# Design review: a minibinder for a bacterial BRO family N-terminal domain

The starting design was a 66-residue minibinder that laid two helices against the N-terminal domain of a bacterial BRO family protein.

Target sequence: MAKKEVITYSQQTFENIKHTDENGTEFWYARELQKALEYTEYGKFLPVIKKAIEACRKTGFDEGNHFAHVSEMVNIGSGAERKMDSYKLSRYACYLIVMNGDPRKEVIALGQTYFAVKTRQNEI

Starting sequence: DEEERRFLRARLALLQALYATAKAIYELMQDPAKSGNYSEDFKGLVKTAMYILQIMMDEVRAKLAQ

The two are predicted to dock like this:
């Protein structure tokens, strides 16, 4: 019961930060995914993204369509904002990132379980 | 310490279960009657997930062997 409710909440949080571009293509901003996965420092999250990119390159999966390097305006305190490097991520990019995450984080462990369930249903 | 090793064994069991799930899906995609039901992006996702999971399992096994 409680695990099912937490999985549903995590799924709703993930879908609530989804964006849609002018062509109707869904995407996620890396810094918003960072917060949803409860990473407090982008510097600890970025290596997880890069491991997923490296896995794509190793397996011949086209990372260019899934990990797009962009700039985001980031609040750096006191109301100030700064343009910083980031990514626009496809749904599949987000799943690969979660796979590289540390399952000691509850949200990561639940995301990995969610991926296994959706993969078994032949749909992500 | 023993708590860390207990965590690593639990992590390995989870990774093995995820890998087995991904591999089962990959084998379904090899069935010619069903291969067309899966997009190239989905096939790429499953192959890449298996690669990641194998690396993670190898890392945990190395730590447990220390």
């Amino acid at each position: 019961m409680a695990k099912k409710e937490v999985i549903t909440y995590s799924q709703q949080t993930f879908e609530n930060i989804k964006h849609t571009d002018e062509n109707g293509t869904e995407f996620w901003y890396a810094r918003e995914l960072q917060k949803a996965l409860e990473y407090t420092e982008y510097g600890k999250f970025l290596p997880v993204i890069k491991k997923a990119i490296e896995a794509c390159r190793k397996t011949g999966f086209d990372e260019g369509n899934h990990f797009a390097h962009v700039s985001e305006m980031v609040n750096i305190g006191s109301g100030a904002e700064r343009k910083m490097d980031s990514y626009k991520l496809s749904r599949y990019a987000c799943y690969l990132i979660v796979m590289n995450g540390d399952p000691r984080k509850e949200v990561i462990a639940l995301g990995q379980t969610y991926f296994a369930v959706k993969t078994r249903q032949n749909e992500i | 310490d023993e708590e860390e090793r207990r965590f690593l064994r639990a992590r390995l069991a989870l990774l093995q279960a995820l890998y087995a799930t991904a591999k089962a899906i990959y084998e379904l995609m090899q069935d010619p009657a069903k291969s067309g039901n899966y997009s190239e992006d989905f096939k790429g996702l499953v192959k890449t997930a298996m690669y990641i999971l194998q690396i993670m399992m190898d890392e945990v096994r190395a730590k447990l062997a220390q």

The binder's second helix covered a largely hydrophobic surface that included the target's Tyr92, Leu96, Met99 and Phe115. Its first helix ran from the target's Arg104 loop toward target Thr119. All structures and binding effects described here were computed, not measured in a laboratory. Each design was made by mutating the current lead, the best binder up to that point.

## Phenylalanine in place of Leu14

Leu14, on the first helix, only grazed the target's Pro103 and Gln112. Phenylalanine here was predicted to be favorable for binding, and this design became the current lead. The ring rested against target Gln112, probably spanning a gap that leucine had left.

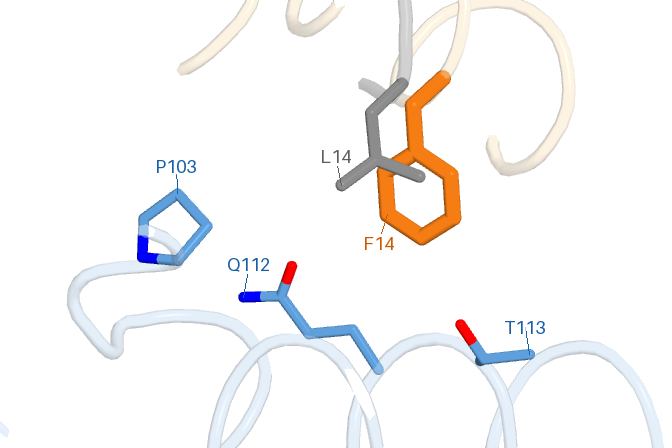
Phenylalanine (orange) in place of Leu14 (gray), with target Pro103, Gln112 and Thr113 in blue. Here and below, any dashes link polar atoms that lie close in one sampled model; only those that persist from model to model count as bonds in the text.

## Tyrosine in place of Phe7

The first helix's Phe7 lay against target Arg104. I judged tyrosine neutral for predicted binding, and it was not kept. The same contact persisted, suggesting that the hydroxyl added little to the ring.

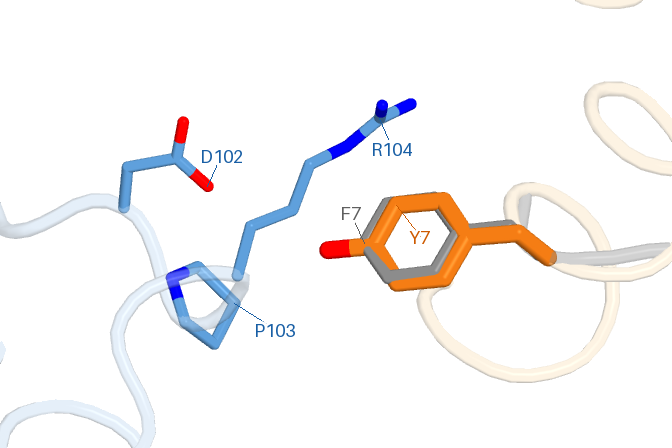
Tyrosine in place of Phe7, with target Asp102, Pro103 and Arg104.

## Lysine in place of Glu4, glutamate in place of Ile52

Glu4, on the first helix, formed a salt bridge with target Arg104. Ile52, on the second, nestled among target Ala55, Leu96, Met99 and Asn100. In silico, the pair looked like a severe downgrade and was dropped. The binder could not be placed reliably. Charge repulsion and a buried carboxylate were both plausible causes.

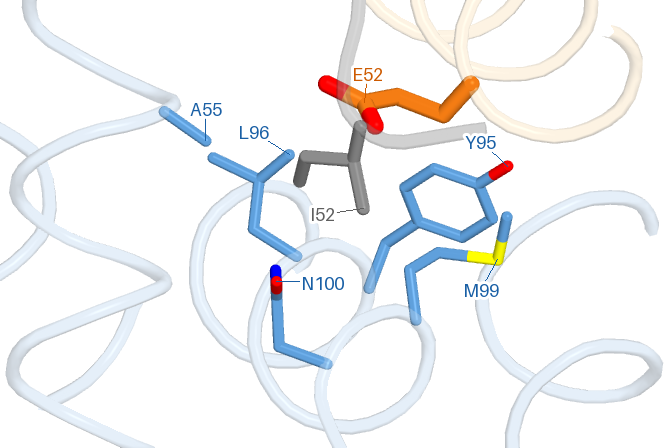
Glutamate in place of Ile52, with target Ala55, Leu96, Met99 and Asn100.

## Leucine in place of Ala22

Ala22, on the first helix, had no consistent contact with the target. With leucine there, predicted affinity was higher, and the mutation was carried forward. The longer side chain reached target Thr119, likely burying more nonpolar surface.

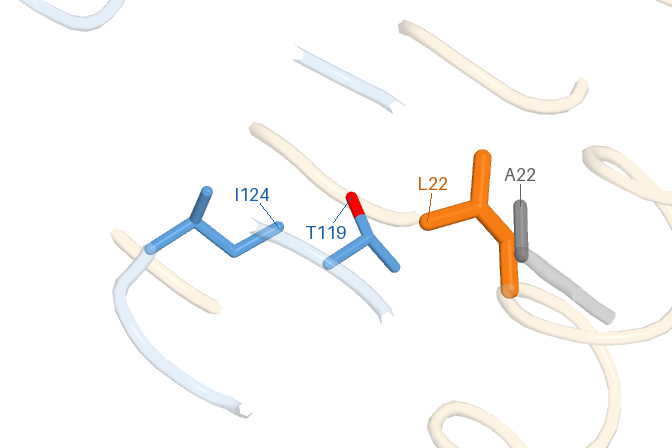
Leucine in place of Ala22, with target Thr119 and Ile124.

## Tryptophan in place of Ala17

Ala17, on the same helix, also lacked a regular partner. Tryptophan left modelled affinity about level with the current lead and was not adopted. It touched target Ala116, while binder Arg11 lost a hydrogen bond to target Gln112, so gain and loss may have cancelled.

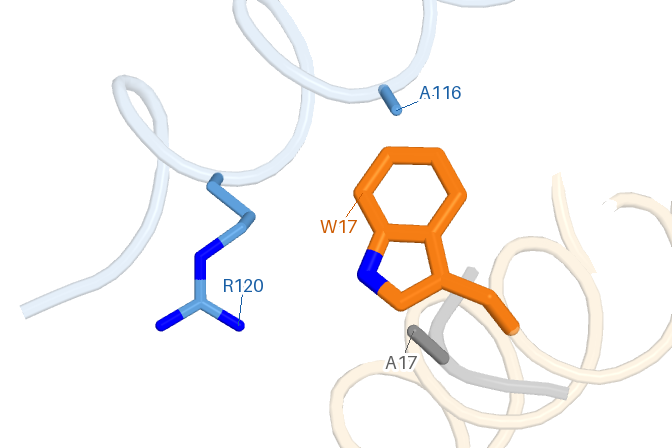
Tryptophan in place of Ala17, with target Ala116 and Arg120.

## Glutamate in place of Thr21, arginine in place of Ile55

Thr21, on the first helix, touched target Thr119, while Ile55, on the second, made no lasting contact. Predicted binding improved, and both mutations entered the current lead. Glu21 lay against target Arg120 and formed a salt bridge with it. Arg55 paired with target Glu54 and hydrogen-bonded to target Asn100. Complementary charges probably helped, though neither mutation was tested alone.

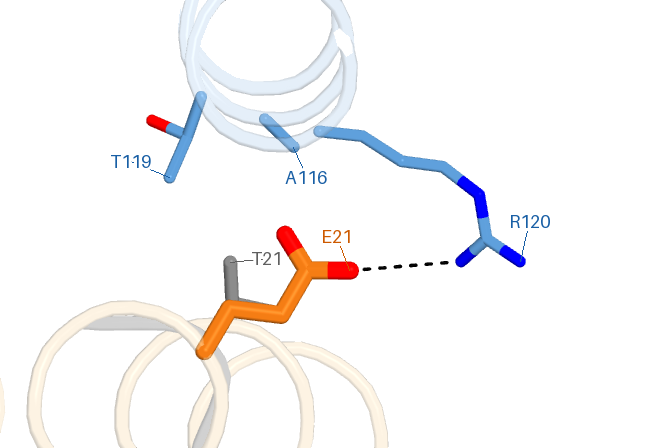
Glutamate in place of Thr21, with target Ala116, Thr119 and Arg120.

## Tryptophan in place of Asp41, tyrosine in place of Gly44

On the second helix, Asp41 touched target His66 and Tyr92, hydrogen-bonding to the histidine, and Gly44 brushed target Phe61. The pair was computed to be strongly unfavorable for binding and was discarded. Trp41 kept only the Tyr92 contact, Tyr44 met Phe61, and contacts along the first helix shifted. The lost hydrogen bond, the added bulk or both could have been responsible.

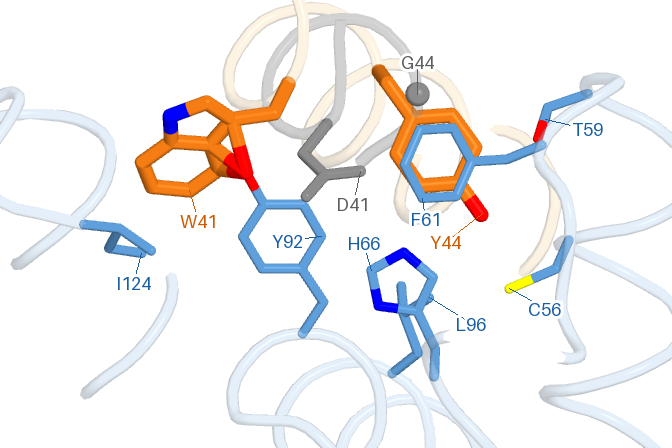
Tryptophan in place of Asp41 and tyrosine in place of Gly44, with target Phe61, His66 and Tyr92.

## Threonine in place of Ile52

Ile52 still sat among target Ala55, Leu96, Met99 and Asn100. I rated threonine a heavy loser for predicted binding, and isoleucine stayed. The binder adopted a different pose, with Thr52 against target Glu106 and Leu110. A smaller, more polar side chain apparently could not anchor the helix on its original patch.

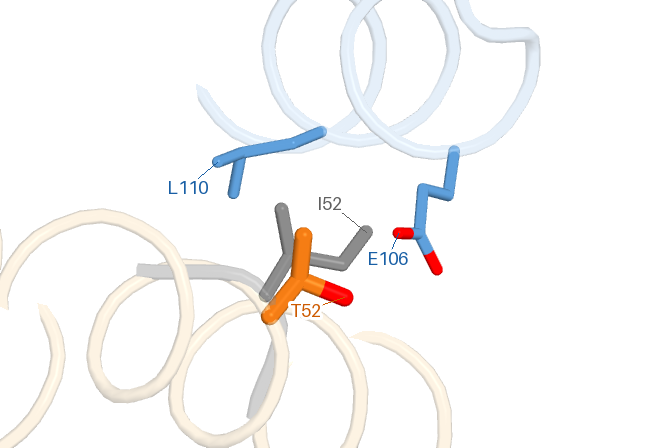
Threonine in place of Ile52, with the old binder laid onto the new pose beside target Glu106 and Leu110.

## Glutamate in place of Gly44

Gly44 made only glancing contact with target Phe61. In the model, glutamate looked like a major downgrade and was rejected. It pressed against Phe61, while binder Phe14 lost target Thr113 and Ala116, and binder Leu18 lost target Phe115. Those losses had also accompanied Tyr44, suggesting that a large side chain here disturbed the binder's seating.

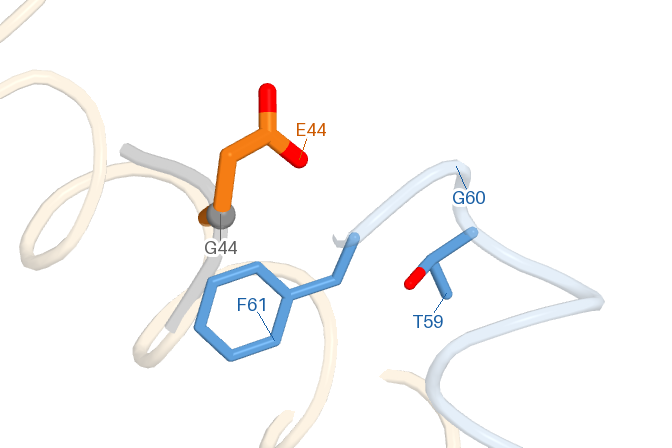
Glutamate in place of Gly44, with target Thr59, Gly60 and Phe61.

## Phenylalanine in place of Ala49

Ala49, on the second helix, rested on target Phe115. After the mutation, expected affinity was lower, so alanine remained. The ring reached target Tyr95, Leu96, Met99 and Ile124 instead, and binder Asp41 no longer lay against target His66. Despite its wider reach, phenylalanine may have crowded a close fit.

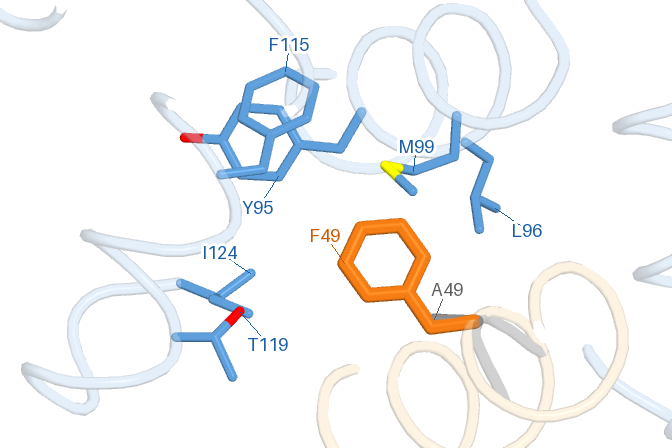
Phenylalanine in place of Ala49, with target Tyr95, Leu96, Met99, Phe115 and Ile124.

## Alanine in place of Leu45

The second helix's Leu45 lay against target Tyr92, Tyr95 and Leu96. With alanine, predicted affinity fell below that of the current lead, which stood. Ala45 touched target Phe61 and Tyr92, and contacts elsewhere rearranged, including a new salt bridge from binder Arg11 to target Asp102. A methyl group probably left this hydrophobic site underfilled.

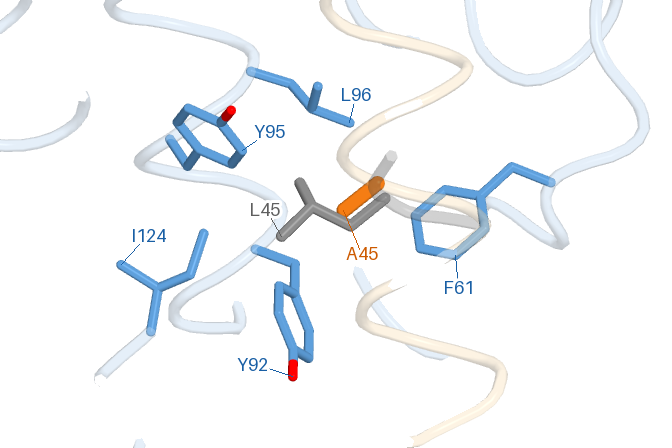
Alanine in place of Leu45, with target Phe61, Tyr92, Tyr95 and Leu96.

## Methionine in place of Arg11

Arg11, on the first helix, touched target Pro103 and hydrogen-bonded to target Gln112. Modelled binding remained comparable with methionine, which was not kept. Met11 lay along target Pro103 and Arg104, while binder Phe14 and Leu18 changed some partners. Nonpolar contact may have offset the missing hydrogen bond.

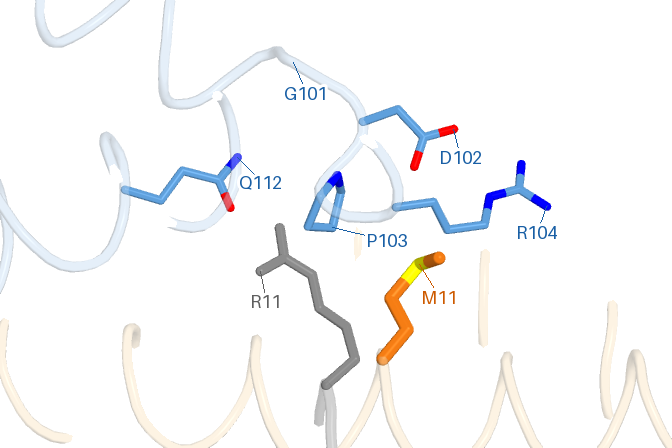
Methionine in place of Arg11, with target Pro103, Arg104 and Gln112.

## Glycine in place of Tyr51, tryptophan in place of Ile52

Tyr51 covered target Ala55, Lys58 and Thr59, and its neighbor Ile52 occupied the patch around target Leu96 and Met99. The pair was predicted to be highly unfavorable for binding and was set aside. No trustworthy pose emerged. Glycine may have cost contact area and helix stability, and tryptophan may have been too large.

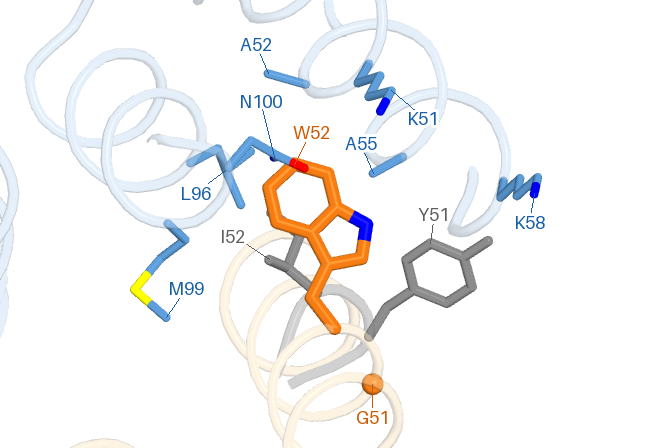
Glycine in place of Tyr51 and tryptophan in place of Ile52, with target Ala55, Lys58, Leu96 and Met99.

## Histidine in place of Glu21, serine in place of Thr48

Glu21 paired with target Arg120. Thr48, on the second helix, touched target Ala55, Cys56 and Leu96 and hydrogen-bonded to target Thr59. I called this design a loser for predicted binding by a wide margin, and neither mutation was kept. His21 gave up the salt bridge for a hydrogen bond to the backbone of target Thr119. Ser48 kept its hydrogen bond but lost Cys56. Either the missing charge or the missing methyl group could have mattered.

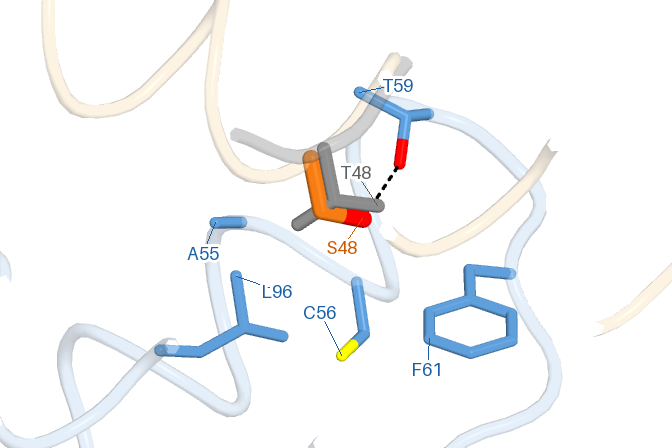
Serine in place of Thr48, with target Ala55, Cys56, Thr59 and Leu96.

## Glutamate in place of Ala33

Ala33 sat in a binder loop with no persistent target contact. Checked computationally, glutamate looked like a wash and was left out. It found no partner either, which likely explained the indifference.

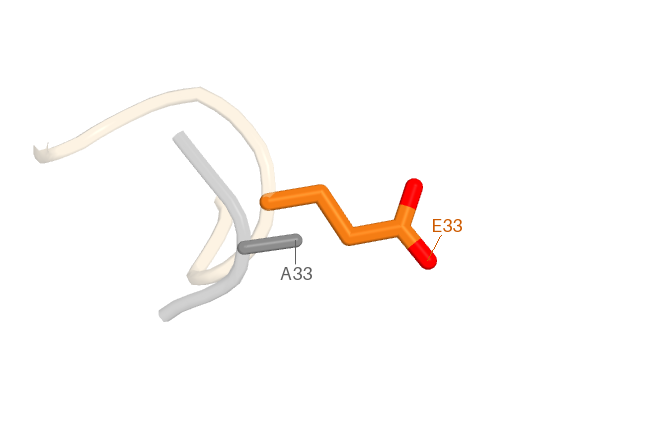
Glutamate in place of Ala33, with no target residue close enough to draw.

## Proline in place of Leu18, glutamate in place of Leu45

Leu18, on the first helix, touched target Met99, Phe115, Ala116 and Thr119, while Leu45 met target Tyr92, Tyr95 and Leu96. After these mutations, computed affinity was far lower, and both leucines stayed. The binder's position became uncertain. Proline tends to break helices and glutamate is costly to bury, so either could have disrupted the interface.

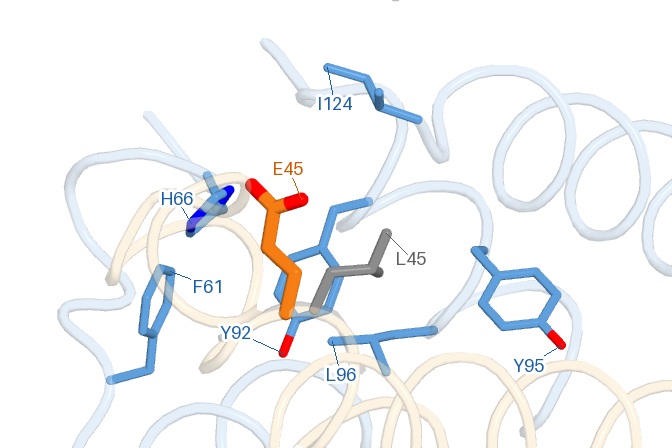
Glutamate in place of Leu45, with target Tyr92, Tyr95 and Leu96.

## Aspartate in place of Leu28, leucine in place of Met56

Leu28, on the first helix, had no stable target contact, and Met56, on the second, skimmed target Met99, Gly101 and Gln112. Predicted affinity improved over the current lead, and both mutations were kept. Asp28 gained no partner and Leu56 only brushed target Met99, so the contacts did not explain the gain or show which mutation produced it.

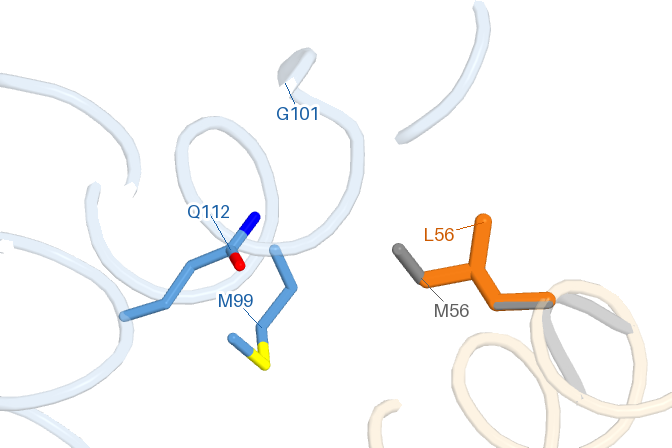
Leucine in place of Met56, with target Met99, Gly101 and Gln112.

## The best design

That last design was the best overall, with predicted binding far better than the start. It carried Phe14, Glu21, Leu22, Asp28, Arg55 and Leu56, and its interface was modelled with confidence.

Final sequence: DEEERRFLRARLAFLQALYAELKAIYEDMQDPAKSGNYSEDFKGLVKTAMYILQRLMDEVRAKLAQ

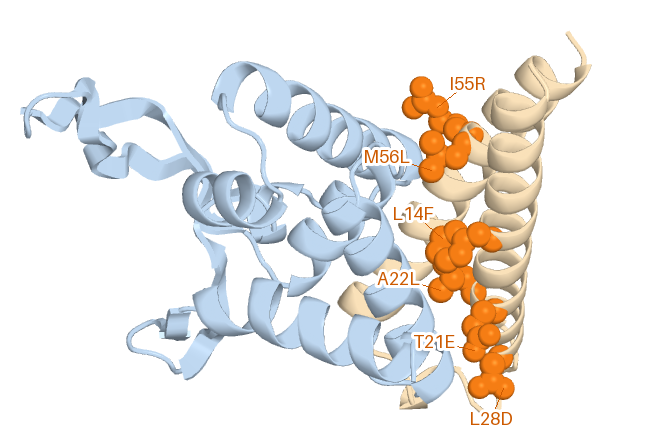
The final complex, with the target pale blue, the binder pale orange and side chains that differ from the start as orange spheres.

## What this target wants from a binder

The predictions favored a closely fitted, hydrophobic second helix: isoleucine at 52 against target Leu96 and Met99, leucine at 45 against target Tyr92, glycine at 44 and alanine at 49. Binder Asp41, Thr48 and Tyr51 supplied hydrogen bonds or surface contact around this core, though they were changed only in pairs.

On the first helix, the predictions favored an aromatic ring at 14 and leucine at 22, flanking Leu18. The best design also matched charges, with binder Glu4, Glu21 and Arg55 facing target Arg104, Arg120 and Glu54 respectively, although none of these was tested alone. Binder positions 7, 11, 17 and 33 each tolerated the one substitution tried.

The predictions argued against large side chains at 44 or 49, truncation at 45 and a small polar residue at 52. Paired mutations also cautioned against charge at 45 or 52, extra bulk at 52, and new proline or glycine within the contacting helices.